The binder covered a surface of β-strands, loops and flanking helices, where aromatic and aliphatic side chains lay among charged ones. That surface belonged to a pyridoxamine 5'-phosphate oxidase N-terminal domain-containing protein from Chloroflexota.

Target sequence: MTKMTKMNEIQFNEYLSLPNIAHFITNNETGYPHSVPVWYEFVDGCFYVFAPANSAKVRNLKHNPKLTLSIASEDQPYRYVTVSGNAEFINGDYQDKLVSIASRYEGVPGGEEIVAEFQAQSEIVLIALKPSNRLVTFSSKD

Starting 85-residue minibinder: SFMKNLKIFLKSKKGFQILLDLVKGLLNEKTSPEEIERKKQAFAEEFKKILKENGIDLSDEQIKRAVQTVVVFQDFLYIYLKNNQ

The binder engaged the target mainly through its first and fourth helices. Every structure and binding effect described here was computed, and none was measured. Each mutant was made from the current lead, initially the starting design, and compared with it.

The first mutant carried leucine in place of Phe76, a fourth-helix residue that touched the target's Phe50, Ala51, Pro52, Phe118 and Ile124. Predicted binding was essentially unchanged. Leucine lost Phe50 and Ala51 but kept the rest, so a smaller hydrophobic group apparently sufficed.

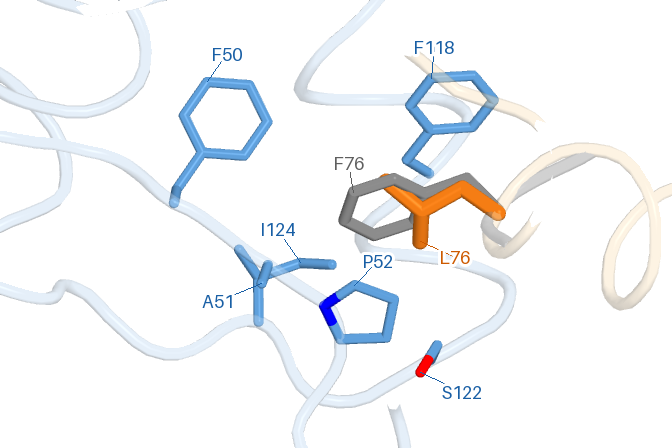
Leucine in place of Phe76 near target Phe50, Pro52 and Phe118, with the old side chain gray, the new one orange and target residues blue. Throughout, dashed lines are the polar contacts of just the one model drawn; the description keeps to bonds found in a majority of the models.

Tyrosine in place of Phe76 added a hydroxyl to the ring in that same pocket. This was predicted to impair binding. The ring kept its partners, suggesting a cost for burying a polar group among nonpolar ones.

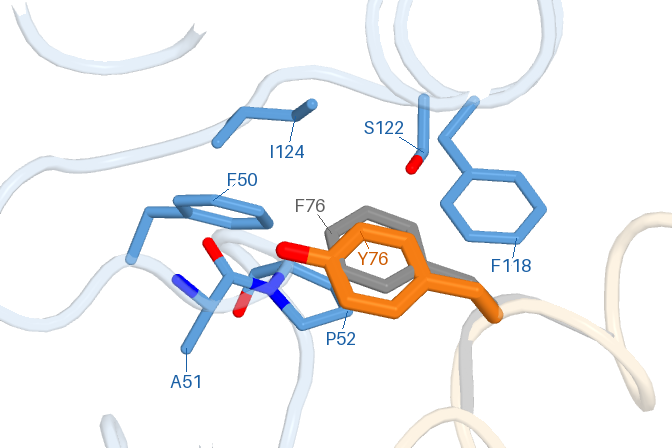
Tyrosine in place of Phe76, with target Phe50, Pro52, Phe118 and Ile124.

Threonine in place of Asp75 removed a charge that paired with target Lys57, beside a contact with Pro52. The mutant held level in silico. Threonine retained only Pro52, so the salt bridge seemed dispensable, though new contacts by neighboring binder residues may have compensated.

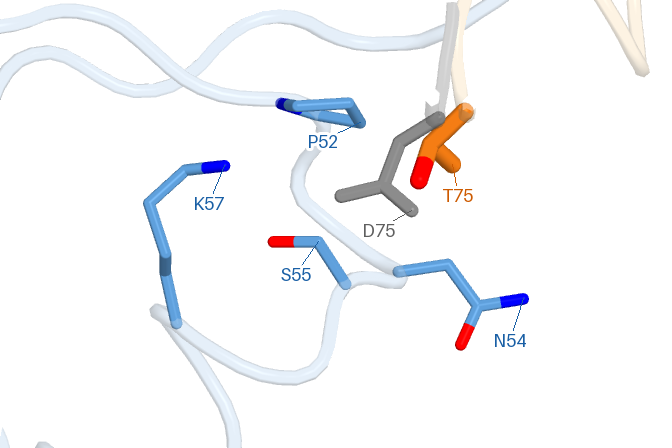
Threonine in place of Asp75, with target Pro52 and Lys57.

In the first helix, Phe2 rested against target Ile114 and made a backbone hydrogen bond to Glu106. Arginine in place of Phe2 was expected to reduce affinity. It formed a salt bridge with Glu106 and a hydrogen bond to the target's Tyr105 backbone, but left Ile114. These polar gains probably could not repay the hydrophobic contact lost here and at binder Thr69 and Leu77.

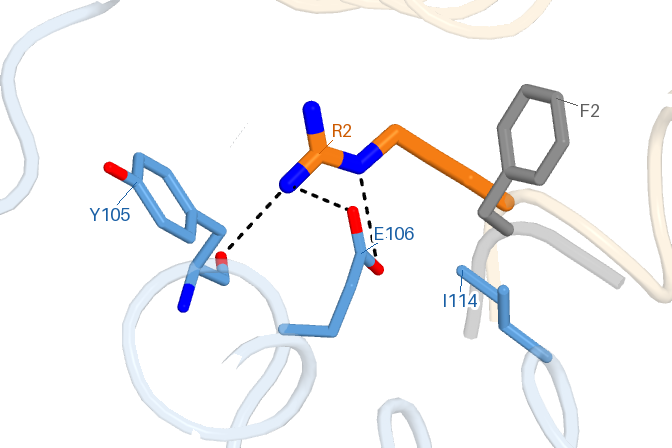
Arginine in place of Phe2, with target Tyr105, Glu106 and Ile114.

Phenylalanine in place of Lys7 removed the first helix's salt bridge to target Glu117. Expected affinity stayed about the same. The ring lay against Glu117 instead, suggesting that the charge pair was not essential.

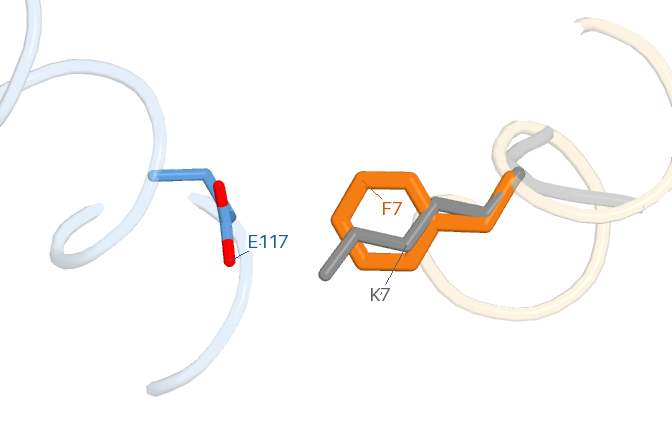
Phenylalanine in place of Lys7, with target Glu117.

Near the binder's C-terminus, serine in place of Asn83 shortened a side chain that hydrogen-bonded to target Gln121. Predicted binding hardly moved. Serine made that bond too, which likely explained the tolerance.

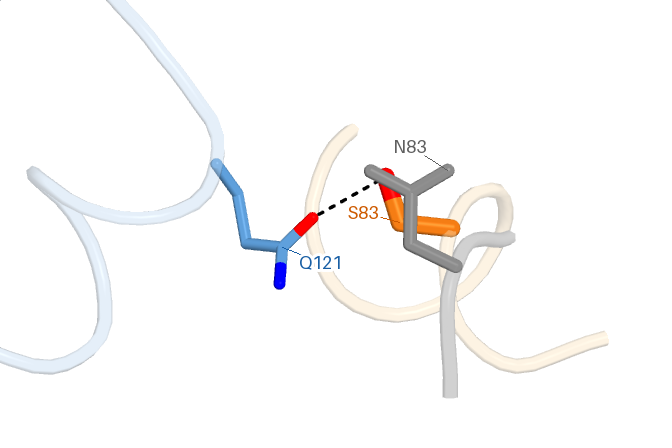
Serine in place of Asn83, with target Gln121.

Lysine in place of Glu45 reversed a third-helix charge that had no stable contact with the target. The result was a comparable predicted binder. Lysine also stayed clear of the interface, presumably leaving it undisturbed.

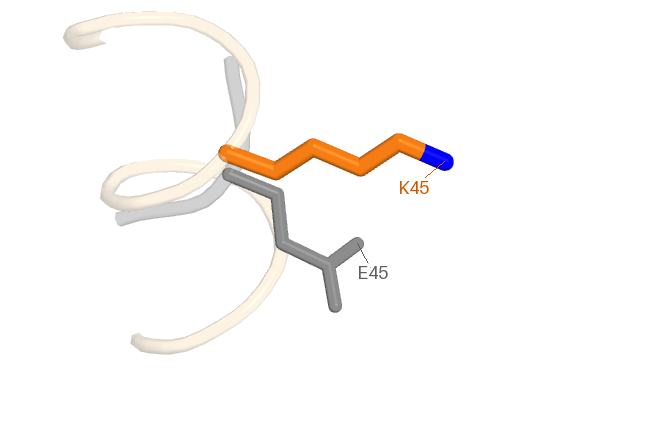
Lysine in place of Glu45, with no target residue close enough to draw.

Binder Lys4 only grazed target Glu113. Phenylalanine in place of Lys4 made little difference in silico. The ring was just as marginal a contact and probably buried little surface.

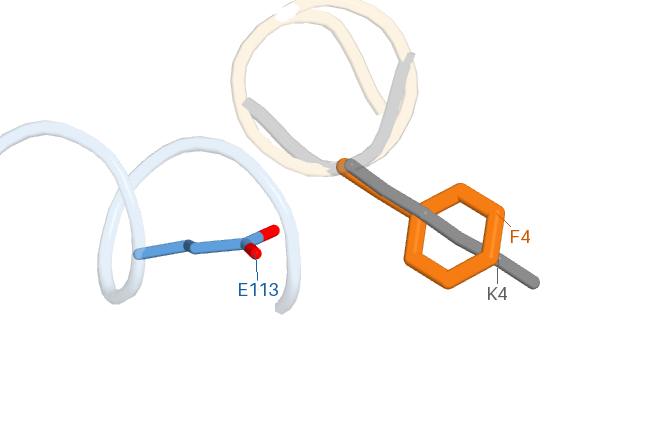
Phenylalanine in place of Lys4, with target Glu113.

Its neighbor Met3 nestled among the target's Glu113, Ile114, Glu117 and Phe118. Glutamine in place of Met3 was predicted to diminish binding. It reached the glutamates but neither hydrophobic residue, suggesting that an amide of similar length could not replace methionine's nonpolar surface.

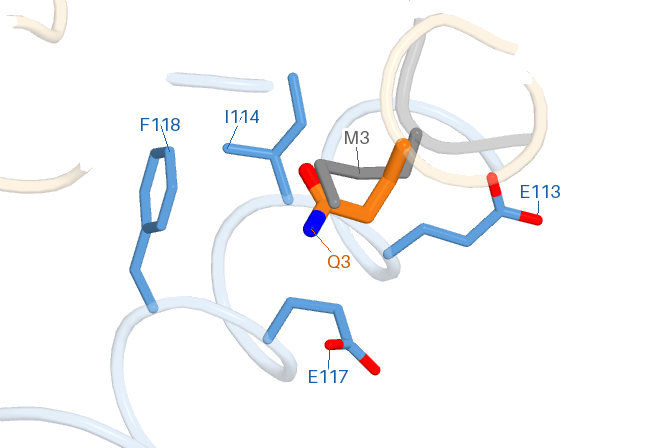
Glutamine in place of Met3, with target Glu113, Ile114, Glu117 and Phe118.

Tyrosine in place of Gln74 put a ring at a fourth-helix position lacking any lasting target contact. The substitution was expected to enhance affinity, and this mutant became the current lead. Tyrosine reached Val36 on a target strand, probably extending the buried hydrophobic surface.

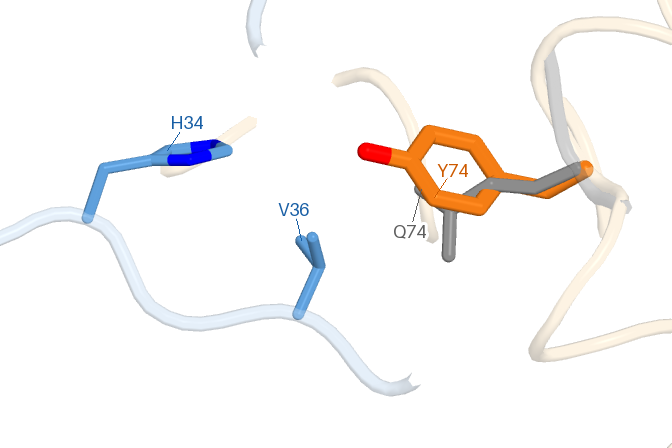
Tyrosine in place of Gln74, with target His34 and Val36.

On the same helix, Val72 sat against the target's Pro37, Val38 and Trp39. Tyrosine in place of Val72 gave a much poorer predicted binder. The ring touched Ile21 and Pro37 but lost Val38 and Trp39, while binder Phe2 and Thr69 also lost contacts. Its bulk likely kept the helix from seating closely.

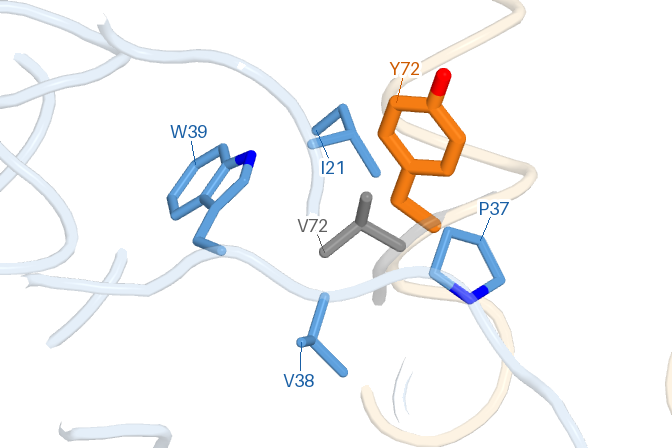
Tyrosine in place of Val72, with target Ile21, Pro37, Val38 and Trp39.

Lysine in place of Met3 introduced a charge where the current lead touched target Glu113, Ile114 and Glu117. This mutant underperformed badly in silico. Lysine formed a salt bridge with Glu117 but, like glutamine, abandoned Ile114. The nearby acids apparently could not make up for that nonpolar contact.

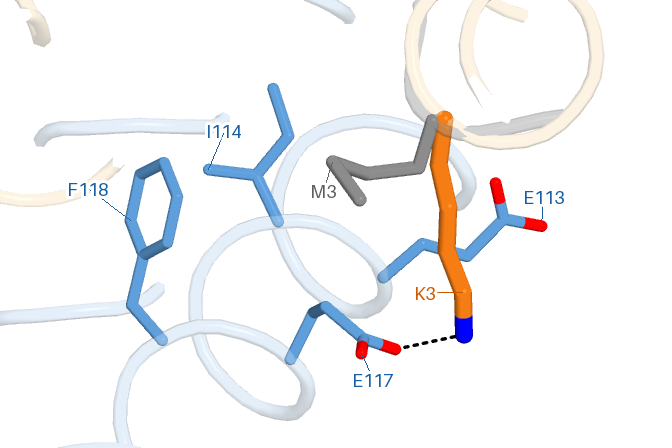
Lysine in place of Met3, with target Glu113, Ile114, Glu117 and Phe118.

Asparagine in place of Phe73 removed a ring that met the target's aromatic Trp39, Phe50 and Phe118. This was predicted to improve binding, and the mutant, still carrying Tyr74, became the current lead. Asparagine kept Trp39 and Phe118, while binder Thr69 gained a hydrogen bond to target Glu106 and binder Val72 reached Ile21. A smaller side chain may have let the helix settle differently, but other contacts were lost, and the gain was not clearly explained.

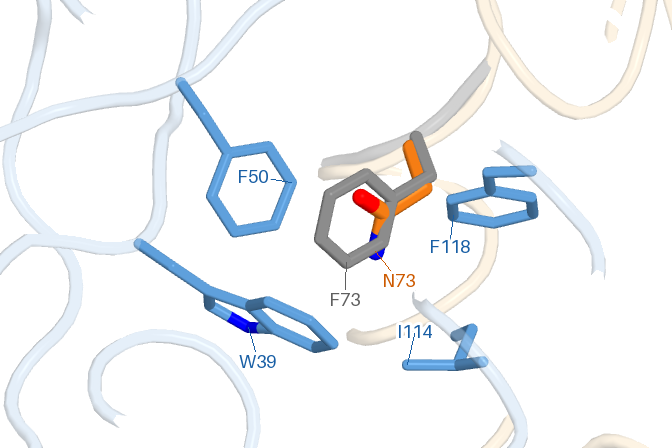
Asparagine in place of Phe73, with target Trp39, Phe50 and Phe118.

Serine in place of Val72 shrank a residue now touching target Ile21, Pro37, Val38 and Trp39. Expected affinity was little altered. Serine kept Val38 and Trp39, and binder Val71 picked up Pro37. Considered alongside tyrosine, this suggested that small size mattered more here than hydrophobicity.

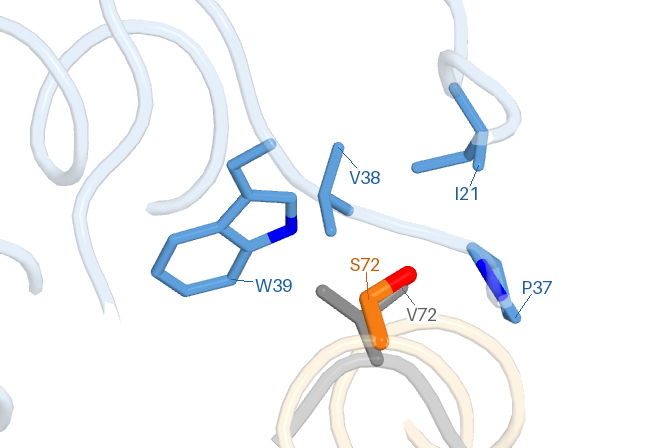
Serine in place of Val72, with target Ile21, Pro37, Val38 and Trp39.

Phenylalanine in place of Met3 offered a ring where methionine now contacted target Ile114 and Glu117. The mutant matched the current lead in silico. It kept both partners and added Glu113 and Phe118, so preserving the nonpolar contact seemed to be enough, with extra reach bringing no evident benefit.

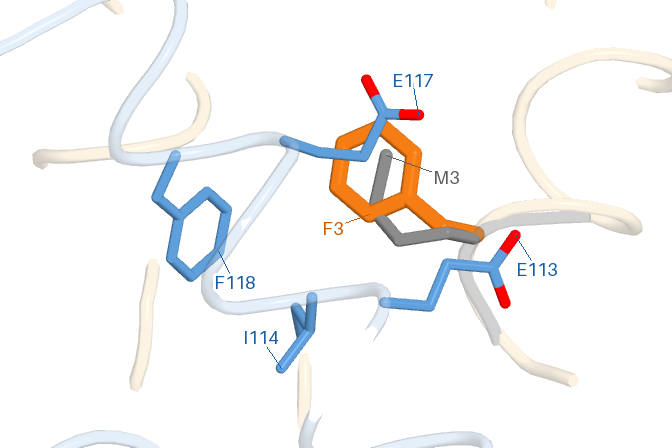
Phenylalanine in place of Met3, with target Glu113, Ile114, Glu117 and Phe118.

Tyrosine in place of Met3 presented a hydroxyl-bearing ring to the same target residues, Ile114 and Glu117. It was a poorer predicted binder. Only Glu117 remained in contact, perhaps because the hydroxyl favored a wetter position. Every unfavorable substitution at position 3 had thus added polarity and lost Ile114.

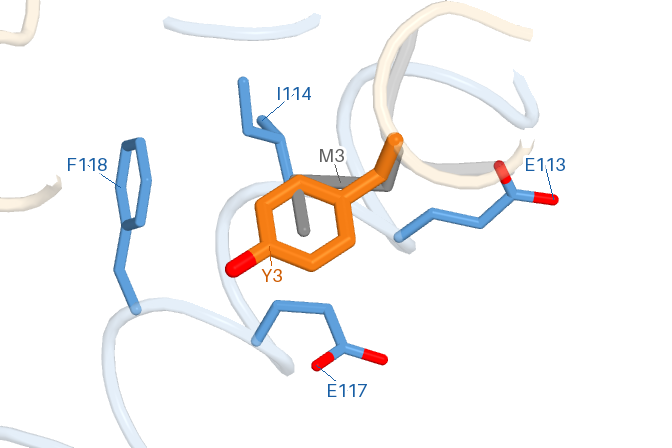
Tyrosine in place of Met3, with target Glu113, Ile114, Glu117 and Phe118.

The best design overall carried tyrosine in place of Gln74 and asparagine in place of Phe73. It was a far better predicted binder than the starting design, with a confidently modelled interface.

Final sequence: SFMKNLKIFLKSKKGFQILLDLVKGLLNEKTSPEEIERKKQAFAEEFKKILKENGIDLSDEQIKRAVQTVVVNYDFLYIYLKNNQ

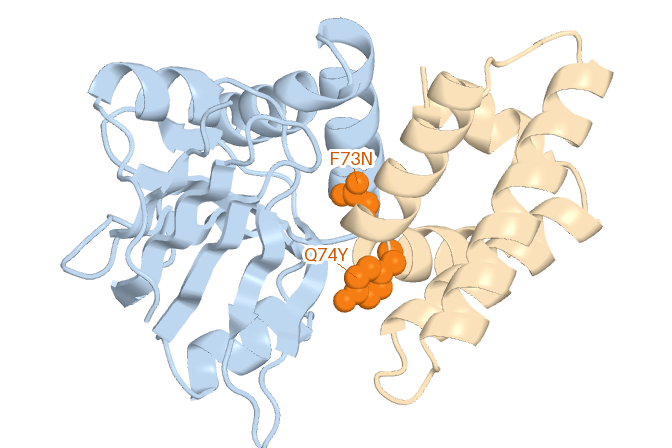
The final complex, with the target pale blue, the binder pale orange and the substituted side chains as orange spheres.

The predictions favored nonpolar side chains at the binder's main anchors: phenylalanine at position 2 and methionine or phenylalanine at 3, both against target Ile114, and phenylalanine or leucine at 76, against target Pro52, Phe118 and Ile124. Along the target's strands and Trp39, they favored a small residue at binder position 72, asparagine over phenylalanine at 73, and tyrosine at 74 to reach Val36. Binder positions 4, 7, 45, 75 and 83 tolerated the substitutions tried. The choices to avoid, on these predictions, were bulk at 72, polar groups at 3 and 76, and trading contact with target Ile114 for a salt bridge.